Reading a nanobody interface, substitution by substitution

A glutamate on a beta strand is our landmark on this target, a plasmid stabilization system protein from Methanobacteriaceae. The site around it took in a second glutamate, hydrophobic side chains on nearby strands, and helices bearing leucines and basic residues.

The target sequence: MINMELEFKHSALKQLKSYKKKNPIAYKIIREQLGEVVKNPEDIRYKKVKRYPKYKRARKGNYRICFKVVDNCIYIGRIENRSKAYN

The starting nanobody: DVQLVESGGGLVQAGGSLRLSCAASGFKFSGRTMYWGRQAPGKGREWVSGINHSGDEIAYASSVKGRFTISRDNAKNTLYLQMNNLKPEDTALYYCARRSFGGLSDIDEWYWGQGTQVTVSS

Predicted complex (target, then binder):
């Protein structure tokens, strides 16, 4: 089995860079979650995203990562922060 | 091993054209966003253009928009840059790049080639 690699939609990469600069604790949590997705992207715990059914959602704490698999790369489309999602 | 090998550079008069190629190996090219960058003598690296895995998201630096065209051939693992209406300020070492893996590696890390020199004379 070929090891999966990460790729990012541009907007998701901007989110991740912002976390790295402004919130290192959140960045570490998100990085750990990315690592888990890479290990097992087909984990049954990852549910389809209702409005974008090609994407799945991985959750850890207040952070959700929306991703899909593209040619043996895991494509990260969005990083969500439930605690920041007021209205 | 990730390898990116650029070719097609050279000396050209202002107003001329060149087509750069980047042969990729050691990774799944068809799943990756790819970029062109350049570095003029005595200056830092400058982003030139990017193209996502399928080719449906393309972006250009304002200094090259309308003159340069990025494209890819996923069957050949090759990235291209068509450069038209070249100007002396386009003189630089041109390189293709992709971002590194984001696990334990820094997300600001890049794999990039050794580059191909483009020199535009007036």
């Amino acid at each position: 089995m070929i090891n999966m690699e990460l790729e990012f939609k541009h907007s998701a990469l901007k989110q991740l860079k912002s976390y790295k600069k402004k919130n290192p604790i959140a960045y570490k949590i998100i990085r750990e979650q990315l690592g888990e997705v890479v290990k097992n992207p087909e984990d049954i715990r990852y549910k389809k995203v209702k409005r974008y059914p090609k994407y799945k959602r991985a959750r850890k704490g207040n952070y959700r990562i929306c991703f899909k698999v593209v040619d043996n790369c895991i494509y990260i489309g969005r990083i969500e922060n439930r605690s920041k999602a007021y209205n | 091993d990730v390898q990116l090998v650029e070719s097609g550079g050279g000396l050209v008069q202002a107003g001329g054209s060149l087509r750069l190629s980047c042969a990729a190996s050691g990774f799944k090219f068809s799943g990756r966003t790819m970029y062109w960058g350049r570095q003029a003598p005595g200056k830092g690296r400058e982003w030139v253009s990017g193209i996502n895995h399928s080719g449906d998201e393309i972006a250009y630096a304002s200094s090259v928009k309308g003159r340069f065209t990025i494209s890819r051939d996923n069957a050949k693992n090759t990235l291209y840059l068509q450069m038209n209406n070249l100007k002396p300020e386009d003189t630089a070492l041109y390189y293709c790049a992709r971002r590194s893996f984001g696990g334990l590696s820094d997300i600001d890390e890049w794999y990039w080639g050794q580059g191909t020199q483009v020199t535009v004379s007036s």

Every structure and every effect on binding here was a computed estimate, and none was measured. Residues are numbered sequentially along each chain, not by an antibody scheme.

At the start, the binder's CDR1 lay against our landmark, target E7, with binder R32 forming salt bridges to it and to target E5. In CDR2, binder H53 rested on target V70 and Y75, while CDR3 reached across to the helices. Each candidate was made from the best design so far and compared with it.

1. Carrying R32N/G103Y/S105Q, the binder was predicted to attach less firmly. Besides its salt bridges, binder R32 had hydrogen-bonded to the backbone of target L6 and leaned on C73. In CDR3, G103 had grazed target L6, and the backbone of S105 had bonded to target R31. The candidate could not be placed reliably, so its contacts were unknown. Removing a positive charge beside the glutamates was a plausible cause, though the substitutions were not separated. The starting design stayed.

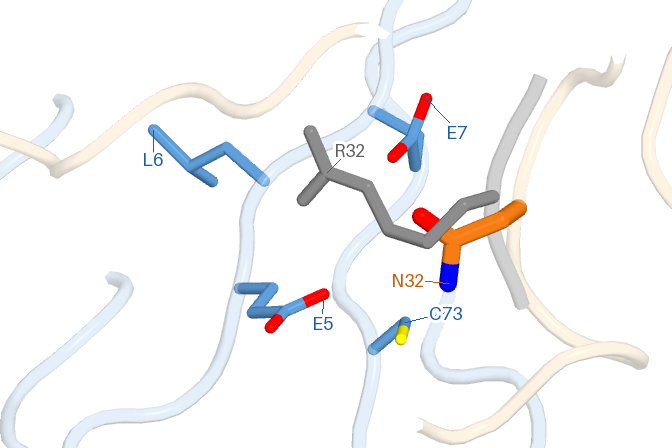
R32N is shown with target E5, L6, E7 and C73, the old side chain in gray, the new one in orange and the target's residues in blue. In every panel, a dashed line is a polar contact in that particular model; the text follows the consensus of the predictions, so the two can differ.

2. In the modelling, T33N appeared to boost binding. This CDR1 position kept its backbone hydrogen bond and packing with target E7, but traded the threonine's additional bond to E7 for one to the backbone of target F8. An amide reaches farther than a hydroxyl, which may have suited the strand. In CDR3, L104 also settled against target L6 and L34, and I107 against target K20. T33N was carried forward.

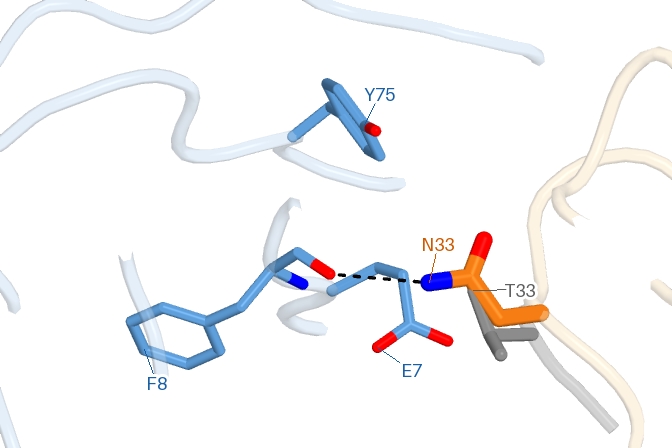
T33N is shown with target E7, F8 and Y75.

3. The prediction for R99I was that binding went sharply down. Binder R99, in CDR3, had lain against target L13 and close to the like charge of K17. On paper, isoleucine should suit the leucine and remove the repulsion, yet no dependable pose emerged. Perhaps a short, branched side chain could not replace the arginine's long, flexible one. Arginine stayed.

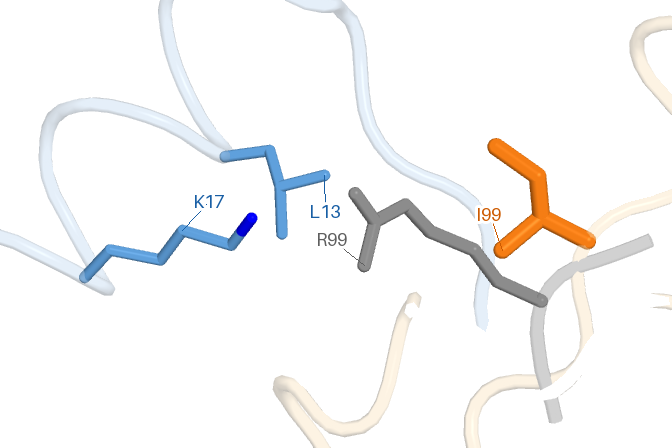
R99I is shown beside target L13 and K17.

4. Where R32P/R99P/F101L was made, computed affinity fell steeply. Binder R32 had paired with the target's glutamates, R99 had touched target L13, and F101 in CDR3 had nestled among target L6, E7, F8 and L13. The new arrangement was uncertain. Proline removes a backbone hydrogen-bond donor and restricts a loop's shape, so both loops may have been disturbed, but no single substitution could be blamed. None was kept.

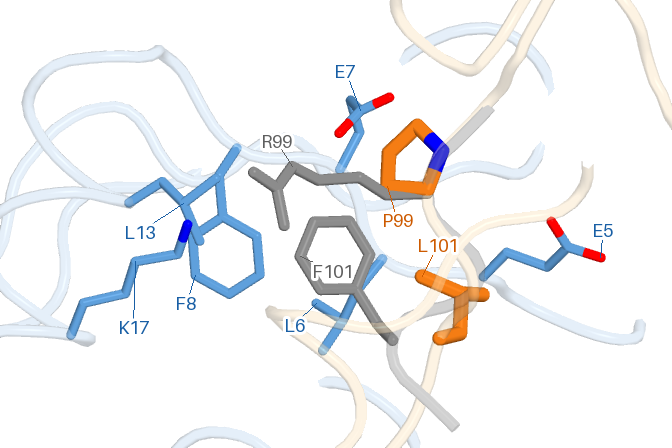
F101L and R99P, with the variant laid onto the earlier design's pose, are shown near target E5, L6, E7, F8, L13 and K17.

5. R99D was likely a large setback for predicted binding. Reversing the binder's charge next to target K17 might have offered a salt bridge, but there was no trustworthy pose to show one. Aspartate has little hydrocarbon to lay against target L13, and that may have mattered more than its charge. It was dropped.

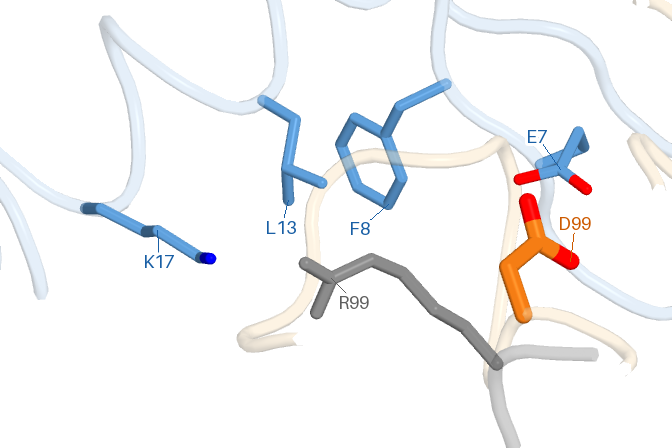
R99D, laid onto the earlier design's pose, is shown with target E7, F8, L13 and K17.

6. Variant R99Q had lower predicted affinity than the best design so far. It too lacked a reliable pose, although the penalty was smaller than with isoleucine or aspartate. Glutamine retains more of the unbranched stem with which arginine could meet target L13. Together these candidates suggested that reach counted for more than relieving repulsion from target K17, and R99 remained.

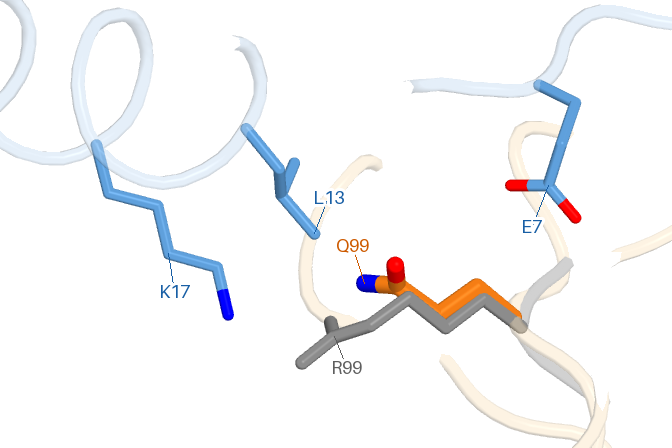
R99Q is shown near target E7, L13 and K17.

7. Carrying G31P/E57D/G103D, the binder was expected to attach far more firmly. In CDR1, glycine had only skimmed the target, whereas proline set its ring against target V70, D71 and C73. In CDR2, E57 had brushed target K9 and Y75, and the shorter D57 hydrogen-bonded to the backbone of target H10. Binder position 103, previously without a steady partner, bonded through its backbone to target R31. Elsewhere, binder K28 gained a salt bridge to target D71 and binder N52 a hydrogen bond to target Y75, while binder S30 and R98 let go of target D71 and E5, respectively. The gain belonged to the set, and all three went forward.

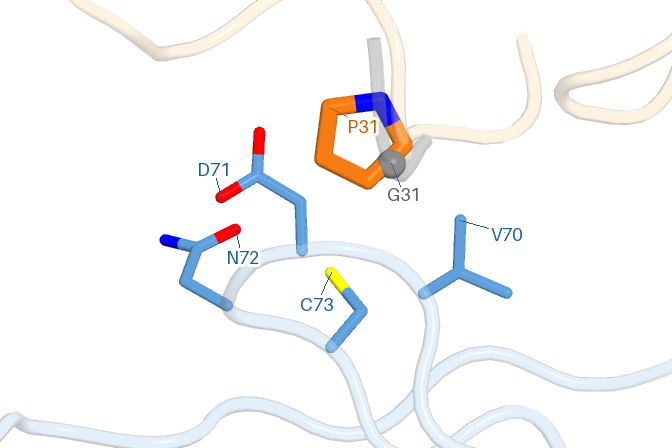
G31P is shown with target V70, D71, N72 and C73.

8. By the calculation, S105D appeared neutral. Binder S105 had scarcely reached target K20 and R31, while aspartate made a backbone hydrogen bond to the first and a salt bridge with the second. Charged groups must shed water to pair, and that cost may have cancelled the benefit. Serine was retained.

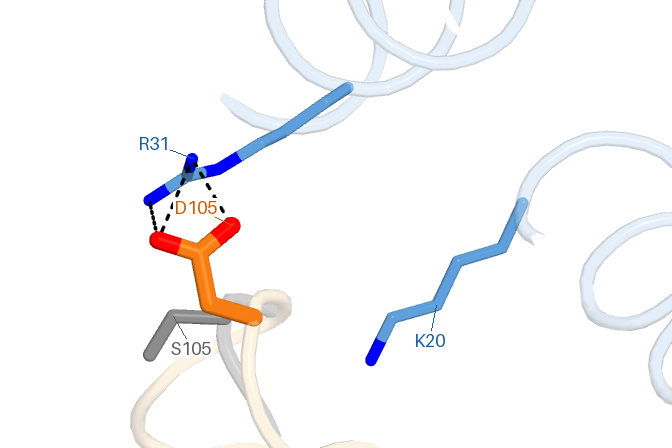
S105D is shown with target K20 and R31.

9. The computed call for P31G was that binding went down. Returning to glycine exchanged the packing against target V70, D71 and C73 for a backbone hydrogen bond to D71. Binder S30 and R98 recovered their old partners, but binder K28 lost its salt bridge, and N33 and N52 lost hydrogen bonds to target E7 and Y75. This reversal isolated a contribution from proline, which presumably both covered the patch and steadied CDR1. Proline stayed.

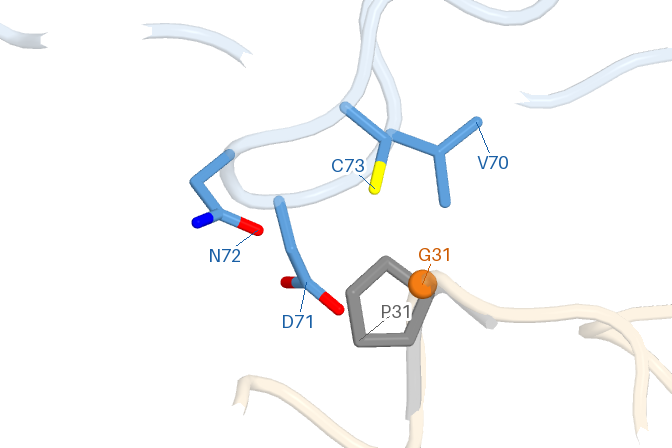
P31G is shown beside target V70, D71, N72 and C73.

10. With P31G/N33S/S105P in place, modelled affinity dropped a long way. The packing at binder position 31 faded again. S33 still hydrogen-bonded to target E7, but no longer lay against it or reached the F8 backbone. The new P105 touched target L6, while binder L104 lost that residue and F101 lost target L13. Since P31G alone had cost less, one or both of its companions probably added to the damage. The set was discarded.

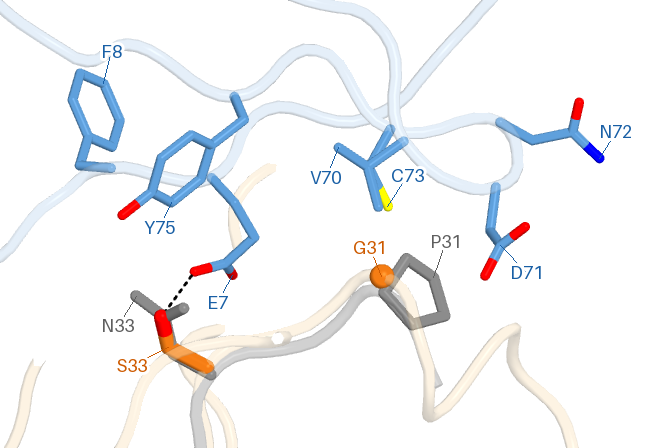
P31G and N33S are shown with target E7, F8, V70, D71, C73 and Y75.

11. S54D was likely an improvement in predicted binding. Neither serine nor aspartate at this CDR2 position held a steady contact with the target, and the only other change was that binder F101 came away from target E7. The contacts did not explain the gain. S54D joined the best design so far.

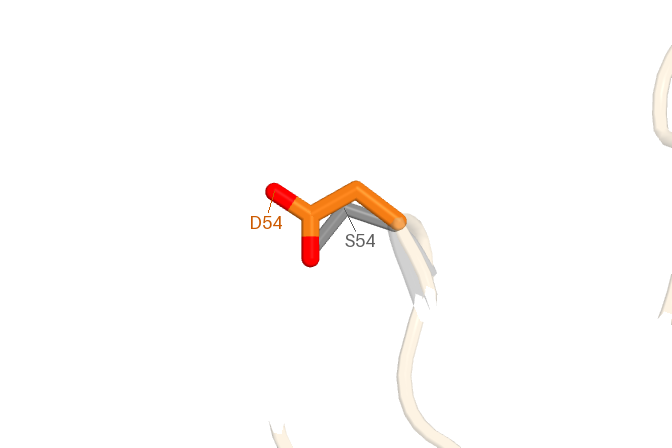
S54D is shown with no target residue close enough to be drawn.

12. Variant L104Q came out lower in computed affinity. Binder L104 had fitted against target L6, R31 and L34, with its backbone hydrogen-bonded to target Y27. Glutamine kept only a glancing contact with R31. A polar amide was probably a poor match for a surface built from leucines and an arginine's stem, and the binder kept its leucine.

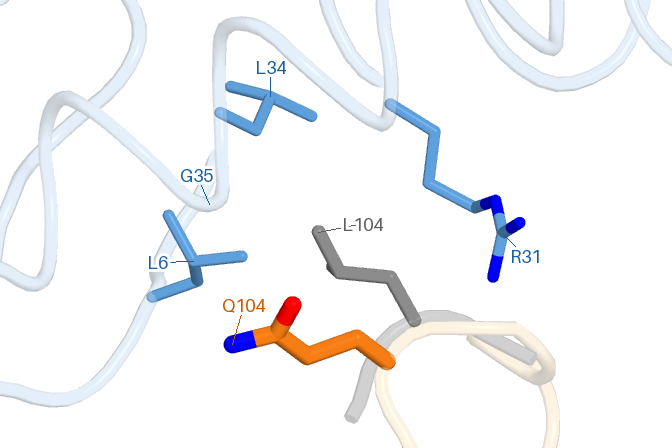
L104Q is shown among target L6, R31, L34 and G35.

13. Carrying P31L/R32N/S105E, the binder was predicted to hold far less firmly. The set removed both the proline lying on target V70, D71 and C73 and the arginine paired with target E5 and E7. Binder S105 had been only marginally involved. No credible pose showed what replaced these contacts, so damage to CDR1 was a reasonable but untested reading. Nothing was carried forward.

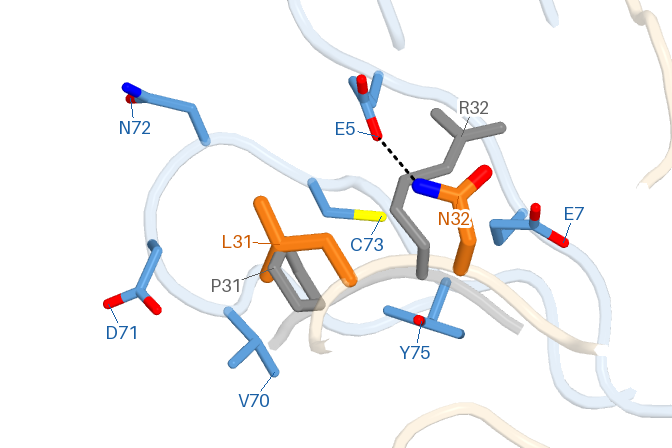
P31L and R32N are shown with target E5, E7, V70, D71 and C73.

14. In the modelling, N33K appeared to compromise binding severely. Lysine preserved the backbone hydrogen bond and packing with target E7, and the bond to the F8 backbone. It lost a further bond to E7, but asparagine had lacked that too when it first outperformed threonine. Meanwhile, in CDR2, N52 lost its hydrogen bond to target Y75 and A59 its contact with target H10. The long, charged side chain may therefore have unsettled the neighbouring loop. Asparagine stayed.

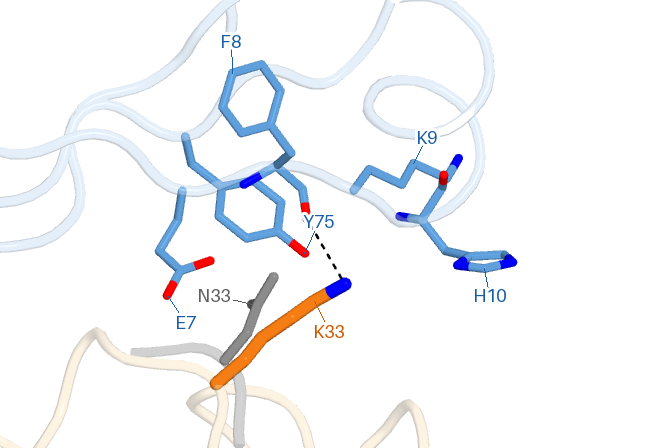
N33K is shown with target E7, F8, K9, H10 and Y75.

15. The prediction for P31G/R32P/N52D was that binding went far down. All three binder positions were left with only faint contacts. Gone were the packing around target V70, the salt bridges to target E5 and E7, and the hydrogen bond and packing between binder N52 and target Y75. Gains elsewhere, including a bond from binder H53 to target K68, evidently did not compensate. The loss could not be apportioned, and the candidate was set aside.

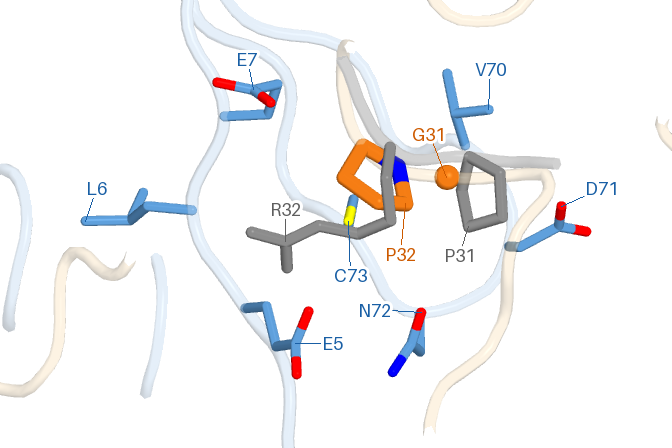
P31G and R32P are shown near target E5, E7, V70, D71 and C73.

16. Where K28N was made, predicted affinity was preserved. This CDR1 lysine had formed a salt bridge with target D71 and leaned on N72, and asparagine hydrogen-bonded to both. That target loop seemed to accept a neutral polar partner about as readily as a positive one. With no clear gain, lysine remained.

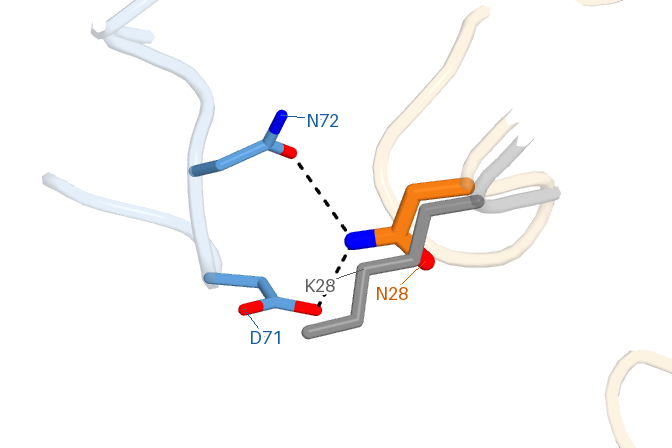
K28N is shown beside target D71 and N72.

17. R32N/H53E/F101I was likely a major setback for computed binding. Along with the salt bridges of binder R32, it removed the H53 ring from target V70 and Y75 and the F101 ring from target L6, F8 and L13. A carboxylate would be an awkward partner for the first patch, and isoleucine might cover less of the second. Without a reliable pose these remained conjectures, and none of the substitutions was kept.

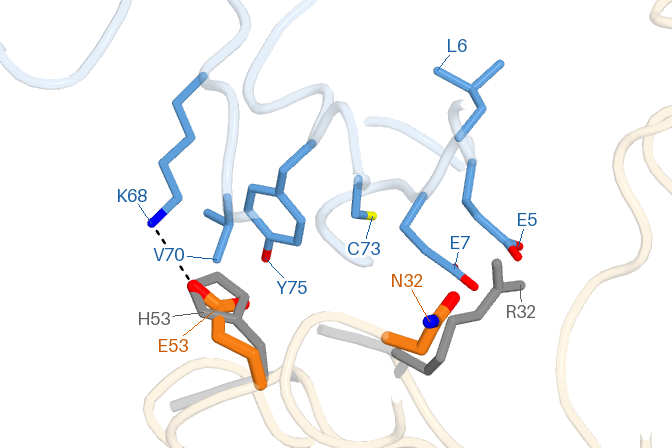
R32N and H53E are shown with target E5, E7, K68, V70, C73 and Y75.

18. Variant D108F had lower modelled affinity than the best design so far. By this stage the CDR3 aspartate only brushed target K17, whereas phenylalanine lay against target L13, L16, K17, K20 and Y27. Binder W47 also met target H10. However, binder F101 lost target L13, and binder D103 and L104 lost their backbone bonds to target R31 and Y27. The ring may have won its place by displacing the rest of CDR3. Aspartate stayed.

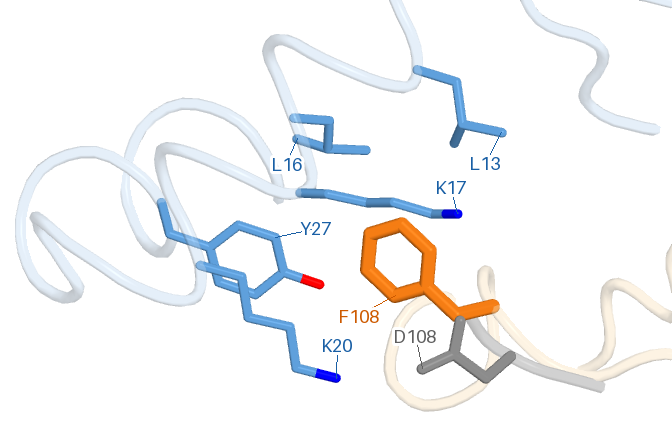
D108F is shown among target L13, L16, K17, K20 and Y27.

19. Carrying R32E/F101L/S105H, the binder was expected to attach much less firmly. Binder E32 put a negative charge beside target E5 and E7, where arginine had made salt bridges. L101 touched target E5 instead of the hydrophobic group of L6, F8 and L13. Binder H105 gained a backbone bond to target R31, while D103 and L104 lost their backbone bonds to the target. Repulsion and poorer packing could both have contributed, and the candidate was not kept.

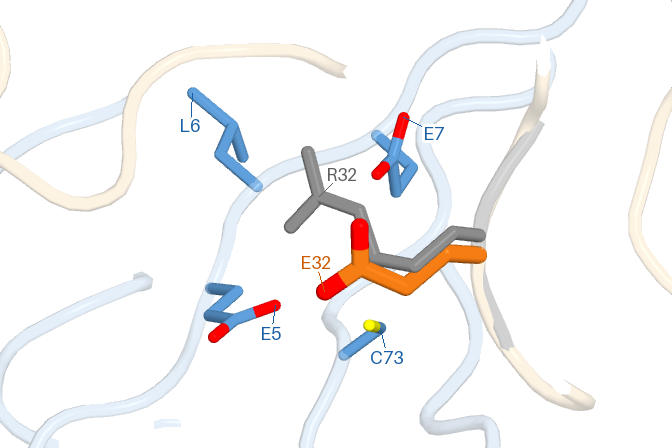
R32E is shown with target E5, L6, E7 and C73.

The best design overall was candidate 11, which differed from the start by G31P/T33N/S54D/E57D/G103D. Its predicted binding was far better than that of the starting nanobody, and its interface was modelled with confidence.

Its sequence: DVQLVESGGGLVQAGGSLRLSCAASGFKFSPRNMYWGRQAPGKGREWVSGINHDGDDIAYASSVKGRFTISRDNAKNTLYLQMNNLKPEDTALYYCARRSFGDLSDIDEWYWGQGTQVTVSS

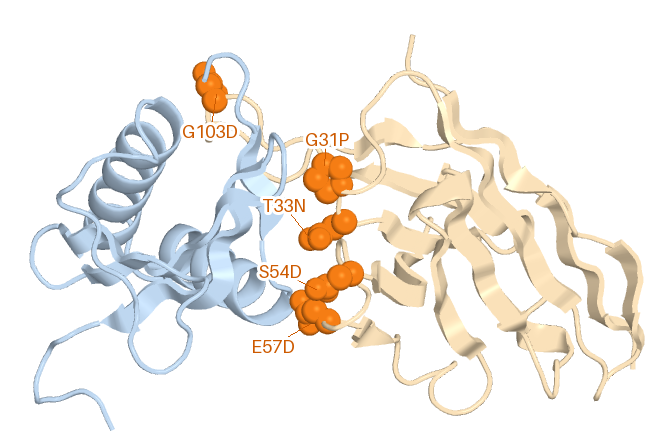
The whole final complex is shown with the target in pale blue, the binder in pale orange and the side chains that differ from the start as orange spheres.

So what did this target want from a binder? Along its strands, the predictions favored a CDR1 with proline at 31 against target V70, D71 and C73, and asparagine at 33 against target E7 and the F8 backbone. Between them, binder R32 paired with target E5 and E7. Every candidate that replaced it fared worse, although it was never changed alone. In the favored CDR2, N52 and H53 met target Y75, and D57 and A59 met target H10. Aspartate at binder position 54 helped for reasons the contacts did not reveal.

In CDR3, the predictions favored the long arginine at 99 beside target L13, despite the nearby lysine, and a hydrophobic leucine at 104 against target L6, R31 and L34. Binder F101 covered target L6, F8 and L13, though the case for its ring came only from combined substitutions. Binder I107 lay along target L16, K17 and K20 and was never varied. There was some latitude for asparagine at binder position 28 and aspartate at 105.

The predictions argued against shortening binder residue 99, and against glycine at 31, lysine at 33, glutamine at 104 or a bulky ring at 108. An acid facing the target's glutamates also looked unfavorable. Added contacts were not enough on their own, particularly when they came at the expense of those the neighbouring residues already made.